Antibody Fv design against a putative peptidase from a viral metagenome

Target sequence: MSLKREEFACKGKDCCGGQVILDSIFFAMLSRARVMADVPFVINSGYRCPKHNFKEGSTSLNHVSGRAADIKAEDNYTRGRILFGLYRTGFTRVGISKEKGFIHCDTMDEMESCWLY

Starting Fv, numbered sequentially along each chain: VH: DVQLQESGPSLVKPSQTLSLTCSVTGDSVIINAWSWIRKFPGNRLEYMGYVNFRGRTYYNPSLKSRISITRDTSKNQYYLDLNSVTTEDTATYYCANDYEYYWGQGTLVTVSA VL: DIVLTQSPATLSVTPGNSVSLSCRASQSVVYNFHWYQQKSHESPRLLIKATSTRMSGIPSRFSGSGSGTDFTLSINSVETEDFGMYFCQQEGFISITFGGGTKLEIK

Here is the predicted structure of the unmutated complex.
Amino acid sequence: MSLKREEFACKGKDCCGGQVILDSIFFAMLSRARVMADVPFVINSGYRCPKHNFKEGSTSLNHVSGRAADIKAEDNYTRGRILFGLYRTGFTRVGISKEKGFIHCDTMDEMESCWLY
Amino acid sequence: DVQLQESGPSLVKPSQTLSLTCSVTGDSVIINAWSWIRKFPGNRLEYMGYVNFRGRTYYNPSLKSRISITRDTSKNQYYLDLNSVTTEDTATYYCANDYEYYWGQGTLVTVSA
Amino acid sequence: DIVLTQSPATLSVTPGNSVSLSCRASQSVVYNFHWYQQKSHESPRLLIKATSTRMSGIPSRFSGSGSGTDFTLSINSVETEDFGMYFCQQEGFISITFGGGTKLEIK
Repeated sequence: MSLKREEFACKGKDCCGGQVILDSIFFAMLSRARVMADVPFVINSGYRCPKHNFKEGSTSLNHVSGRAADIKAEDNYTRGRILFGLYRTGFTRVGISKEKGFIHCDTMDEMESCWLY
Repeated sequence: DVQLQESGPSLVKPSQTLSLTCSVTGDSVIINAWSWIRKFPGNRLEYMGYVNFRGRTYYNPSLKSRISITRDTSKNQYYLDLNSVTTEDTATYYCANDYEYYWGQGTLVTVSA
Repeated sequence: DIVLTQSPATLSVTPGNSVSLSCRASQSVVYNFHWYQQKSHESPRLLIKATSTRMSGIPSRFSGSGSGTDFTLSINSVETEDFGMYFCQQEGFISITFGGGTKLEIK
């Protein structure tokens, strides 16, 4: 299934009413990563408006820029497939949370970084 | 729909540089990765390399310092330069979209004295 | 690099019969494995991606299977338009290689 922009809408309650700000290059890259990975990308978090981002306790603006997404990854196979797709398409910034079951990716800069939450 | 068309010389002399152009219509070269593949006489296919969203390249190690892939986003084109060719570089050259698997028609390049 | 060995090199078949094309890898293929068809005077066409995912517009008589080092393209009830070359491909992070091809021809 191809990704749709609506899947990246802010999921906060009592904030922006589901606004979508999504960088076109980021969206194209993530859509191609999904094709390469050949598994569903369930978008746990895409765009976060500033109010929702603060409420989530985030100290970064990655999701506020529309250049970041958190993808559901709850098992080793799915995590491996998503990582392959992301790196193969050119993502250089990836964060992994085993505890919360997601992979974060963003195009905030070109420096390579992989972190654990 | 996306269309890719190769263009360039059909005959190149040994030791020269083979230069090909891929013209892309129906999509922007910025939003995809674009590759070159060649098919030798005898039907062997070789993946040569790509240029991606960020302008970064991957090159097949067998081609090492001989290959260069570049793009011109204002012309919606990307290019192959293969230096120091020999008769063993005679092949049909294809440009291709890496993620949606569209291929151009291919262009035969013969390397001969 | 991962070497893909396709067999047989040539497969002669009467239309209506079924065939299987084999591709064996020199190392386990972990990421993606694809099958292409190339008819005379045409560009390669992707038939099957990711081992078994049939591309849009590809007839259901084509199917892919396999894992690790052994992969198979099956064509049930071959039709006259199926004759041509078939290539396997593996696609990893930095290694992208093709098999040597199987020619499917009329018996």

All structures and outcomes here were computed rather than measured, so even plausible effects on binding remain predictions.

The first round changed heavy Glu100→Asp, and predicted affinity held level. Both side chains, in CDR-H3, formed a salt bridge with target Arg32, so the shorter acid apparently reached well enough. The starting design remained the baseline.

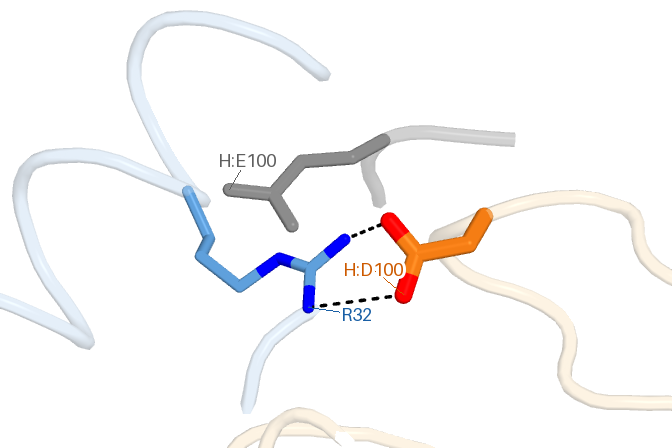
Heavy Glu100→Asp beside target Arg32, with the old side chain in gray, the new one in orange and target residues in blue. The close-ups each come from a single predicted structure, whose polar contacts are dashed; the text follows the consensus of the predictions, so the two can differ.

Round 2 combined heavy Tyr101→Pro, light Gly92→Ala and light Phe93→Tyr, for a large predicted loss. Light Phe93 had rested against target Phe84 and Tyr87, while light Gly92 grazed target Phe84 and Arg88, and heavy Tyr101 grazed target Met36. The variant could not be placed reliably, no single change could be blamed, and all were dropped.

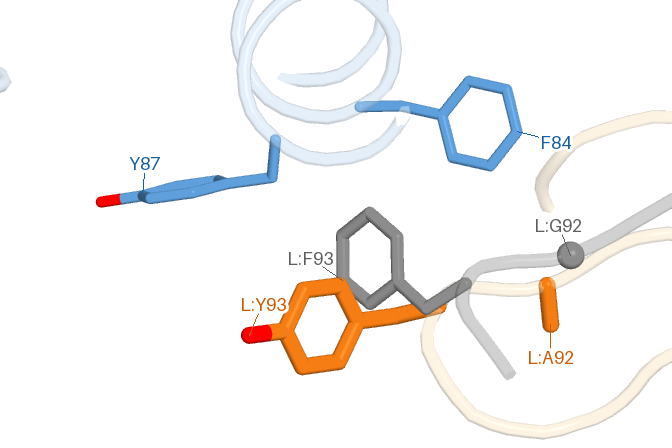
Light Phe93→Tyr and Gly92→Ala with target Phe84 and Tyr87.

With light Asn32→Asp in round 3, computed binding went down sharply. This CDR-L1 asparagine had hydrogen-bonded to target Arg81 and the backbone of target Met36. Aspartate lacks the amide's hydrogen-bond donor and is costly to bury, which may have outweighed any attraction to the arginine, though the modelled complex was too uncertain to tell. Asparagine stayed.

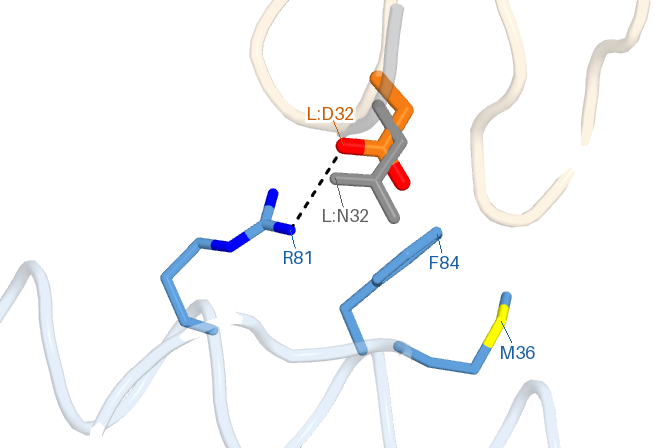
Light Asn32→Asp with target Met36, Arg81 and Phe84.

Light Glu91→Asp, in round 4, ranked about even with the baseline. The shorter CDR-L3 acid kept the salt bridge to target Arg88 but gave up contact with target Met36, and heavy Tyr99 lost its hydrogen bond to the Arg88 backbone. The charge pair seemed to matter more than either lost contact. Glutamate was retained.

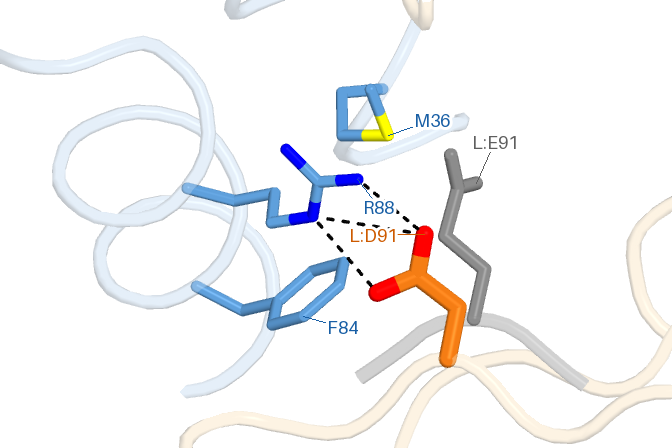
Light Glu91→Asp with target Met36, Phe84 and Arg88.

Round 5 tried heavy Asn32→Tyr, which ranked lower. The CDR-H1 asparagine had only brushed target Arg32. The tyrosine lay against it, and heavy Ile31 gained contacts with target Met29 and Arg32. However, heavy Phe53 lost target Ala28 and Arg32, and heavy Tyr99 lost target Met36. The ring may have displaced more useful packing than it added, and it was not kept.

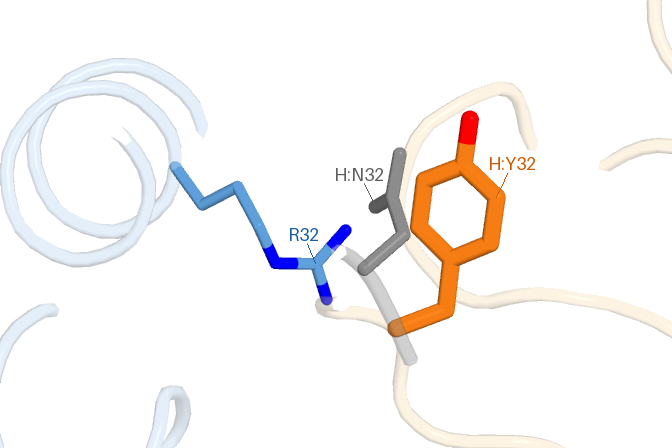
Heavy Asn32→Tyr beside target Arg32.

Predicted affinity was essentially unchanged by heavy Asp27→Gly in round 6. The aspartate had sat at the fringe of target Arg32, and glycine made no lasting contact, suggesting that this CDR-H1 position contributed little. The baseline stood.

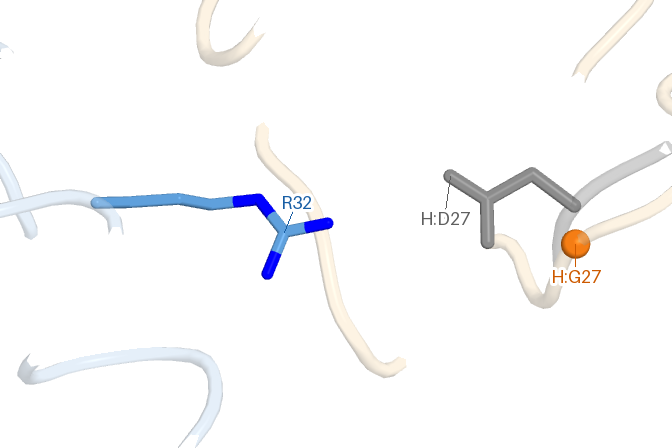
Heavy Asp27→Gly near target Arg32.

Round 7 brought together heavy Asn32→Asp, heavy Phe53→Tyr and light Phe93→Met, with no net change in computed binding. Heavy Asp32 formed a salt bridge with target Arg32, while heavy Glu100 lost its own. Heavy Tyr53 kept target Met29 but traded Ala28 and Arg32 for Ile25, Gly90 and Thr107. Light Met93 still covered target Phe84 and Tyr87, and heavy Tyr99 lost its hold on target Met36 and the Arg88 backbone. Gains and losses may have cancelled, and nothing was carried forward.

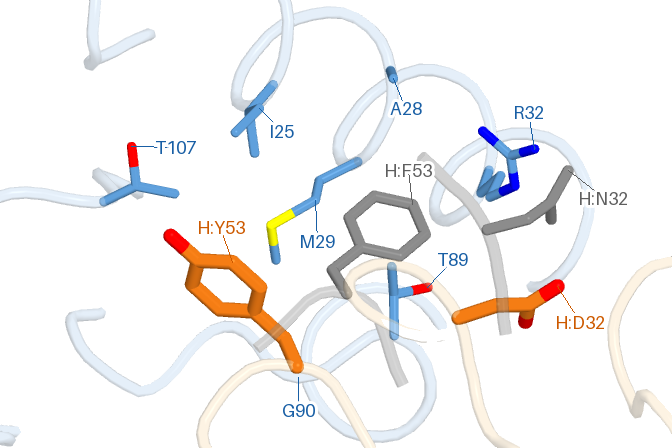
Heavy Phe53→Tyr and Asn32→Asp with target Ile25, Ala28, Met29, Arg32, Thr89, Gly90 and Thr107.

In round 8, light Phe93→Ser caused a steep fall in predicted affinity. No trustworthy binding arrangement emerged. A small polar side chain probably could not cover the helical patch of target Phe84 and Tyr87 as phenylalanine had, and the change was discarded.

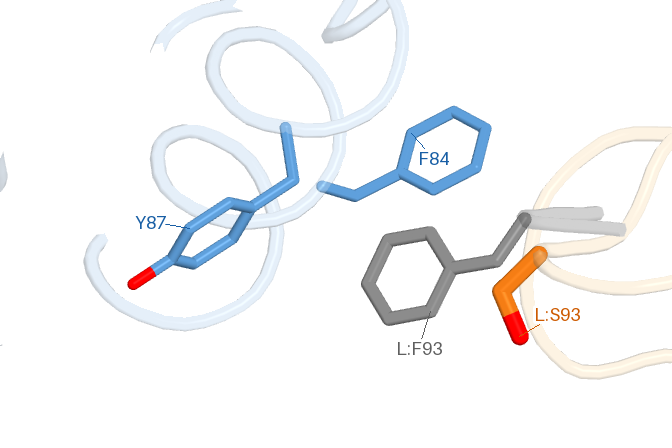
Light Phe93→Ser, laid onto the baseline's pose, with target Phe84 and Tyr87.

Light Tyr31→Arg followed in round 9 and ranked far lower. The tyrosine had leaned on target Phe84 while its backbone hydrogen-bonded to target Arg81. The variant's position was unresolved, but replacing an aromatic ring with a positive charge so near Arg81 was a plausible cause. The baseline was left as it was.

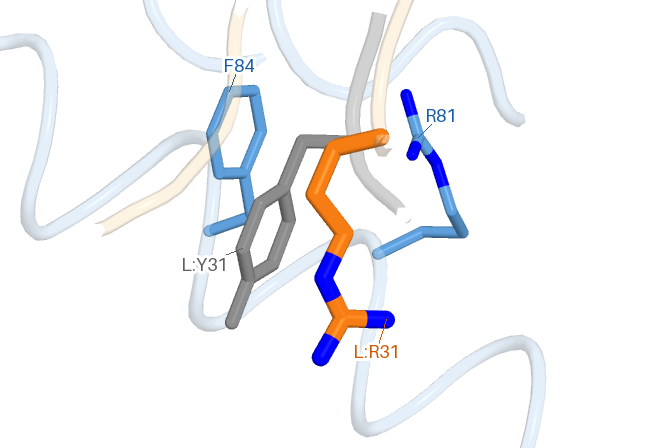
Light Tyr31→Arg with target Arg81 and Phe84.

Round 10 made the changes heavy Asn52→Thr, heavy Tyr99→Phe and light Tyr31→Phe, and predicted affinity rose. Heavy Phe99 still sat against target Arg32, Met36 and Thr89, without the hydrogen bond to the Arg88 backbone. Light Phe31 kept the tyrosine's contacts, and heavy Thr52, like the asparagine, only skimmed the target around Thr89 and Gly90. Nearby in CDR-H2, heavy Arg54 reached target Met29 and heavy Arg56 reached target Gly90. Light Asn32 lost its bond to the target Met36 backbone, and light Lys49 and Ala50 left target Asp38. Neither hydroxyl appeared necessary, but the gain could not be assigned to one change. All three entered the baseline.

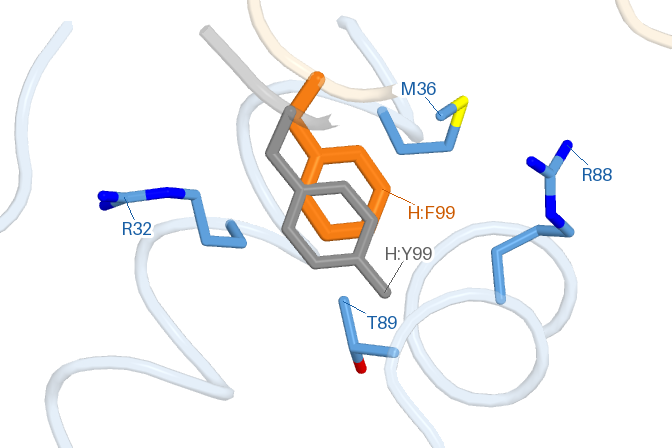
Heavy Tyr99→Phe with target Arg32, Met36, Arg88 and Thr89.

Light Ile94→Asp left computed binding about where it was in round 11. Isoleucine had made only glancing contact with target Tyr87 and aspartate made no steady contact, consistent with a position outside the core of the interface. Isoleucine stayed.

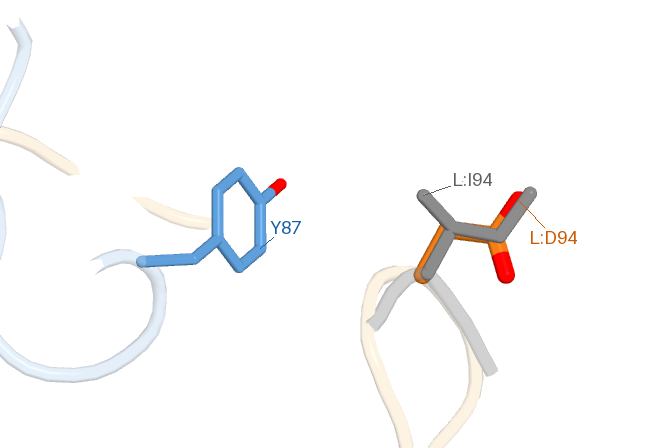
Light Ile94→Asp near target Tyr87.

Heavy Thr52→Trp, light Phe31→Val and light Asn32→His made up round 12, and computed binding went far down. Both light residues had engaged target Arg81 and Phe84, while heavy Thr52 lay at the edge of target Arg88, Thr89 and Gly90. Crowding by tryptophan, loss of the phenyl ring or altered hydrogen bonding by histidine could each have contributed. No dependable complex was obtained, and the set was dropped.

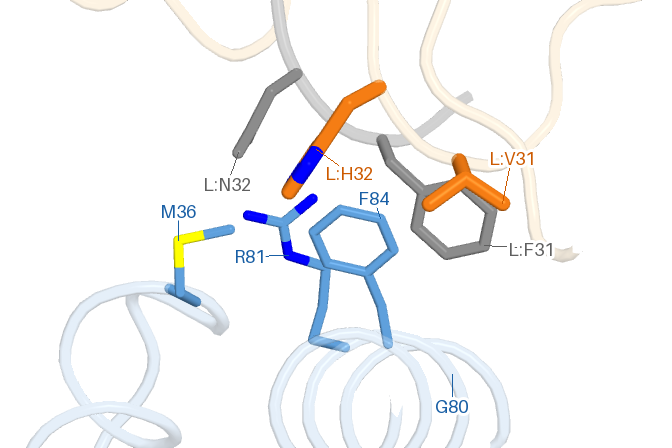
Light Asn32→His and Phe31→Val with target Met36, Gly80, Arg81 and Phe84.

Round 13 tested light Phe93→Ile and gave a predicted gain. Isoleucine kept contact with target Phe84 and Tyr87 while giving up Leu83. Light Glu91 now also met target Phe84, and heavy Asp98 settled against target Arg88. A more compact hydrophobic side chain may have let these neighbours sit closer. This became the baseline.

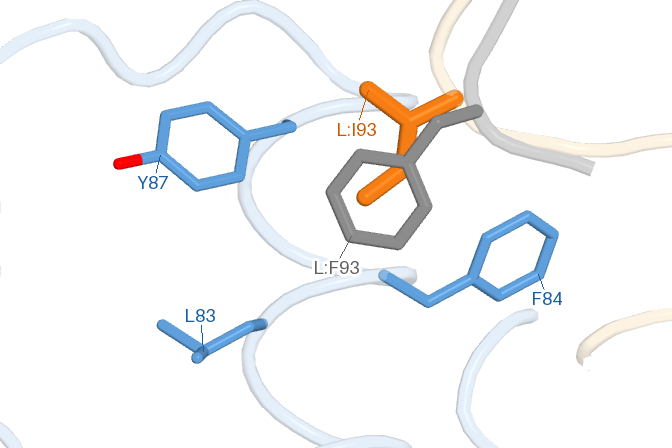
Light Phe93→Ile with target Leu83, Phe84 and Tyr87.

After heavy Ala33→Leu in round 14, computed binding went up. Alanine had scarcely reached target Arg88, whereas leucine pressed against both Arg88 and Met36, probably filling spare room between them. Heavy Asn32 gained a hydrogen bond to target Arg32, heavy Tyr50 gained one to the target Arg88 backbone, and heavy Thr52 took over contact with target Thr89 from heavy Phe99. Heavy Asp98 lost its close packing with Arg88, and heavy Glu100 lost its salt bridge to target Arg32. Leucine joined the baseline.

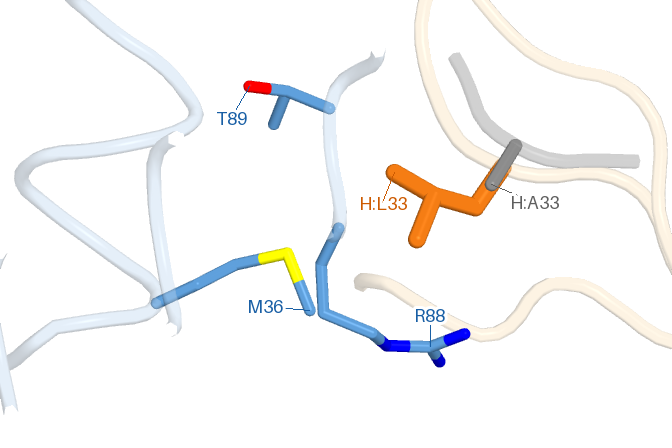
Heavy Ala33→Leu with target Met36, Arg88 and Thr89.

Round 15 changed light Ile93→Leu, which ranked alongside the baseline. Leucine covered target Phe84 and Tyr87 and also touched Arg88, with no evident benefit. Either branched side chain seemed to suit the patch, and isoleucine was kept.

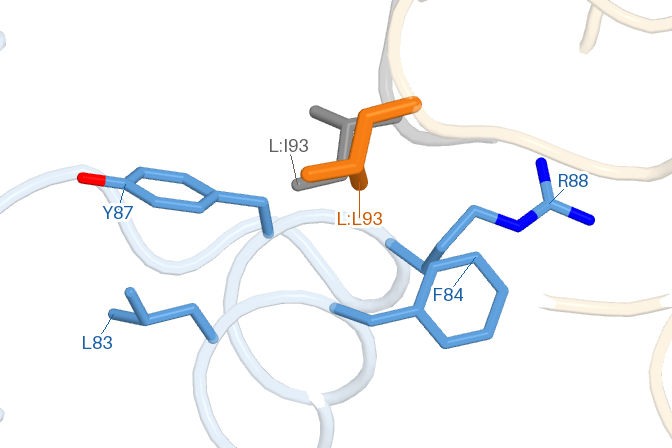
Light Ile93→Leu with target Leu83, Phe84, Tyr87 and Arg88.

The best design was the one from round 14, carrying heavy Ala33→Leu, Asn52→Thr and Tyr99→Phe with light Tyr31→Phe and Phe93→Ile. It ranked far higher than the start, with a confidently modelled interface.

Final design: VH: DVQLQESGPSLVKPSQTLSLTCSVTGDSVIINLWSWIRKFPGNRLEYMGYVTFRGRTYYNPSLKSRISITRDTSKNQYYLDLNSVTTEDTATYYCANDFEYYWGQGTLVTVSA VL: DIVLTQSPATLSVTPGNSVSLSCRASQSVVFNFHWYQQKSHESPRLLIKATSTRMSGIPSRFSGSGSGTDFTLSINSVETEDFGMYFCQQEGIISITFGGGTKLEIK

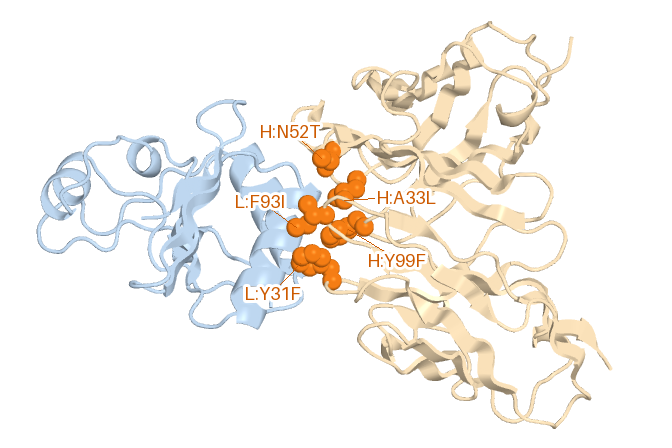
The whole final complex, with the target in pale blue, the binder in pale orange and side chains that differ from the start as orange spheres.

Overall, the predictions favored hydrophobic cover on two helical stretches of the target, with polar partners for their arginines. Target Phe84 and Tyr87 were best served by isoleucine or leucine at light 93, with an aromatic ring at light 31 against Phe84 and light Asn32 bonding to Arg81. Target Arg88 took salt bridges from heavy Asp98 and light Glu91, where aspartate also served, and hydrogen bonds from heavy Tyr50, while heavy Leu33 spanned Arg88 and Met36. The rings of heavy Phe53 and Phe99 covered the target helix from Ala28 to Met36, and heavy Arg54 and Arg56 paired with target Glu110 and Glu112, although those arginines were never varied.

The predictions argued against serine at light 93, arginine at light 31, aspartate at light 32 and tyrosine at heavy 32, and were indifferent to the changes tried at heavy 27 and light 94. They favored well-fitted nonpolar side chains in the centre of the interface, even at the cost of a peripheral salt bridge.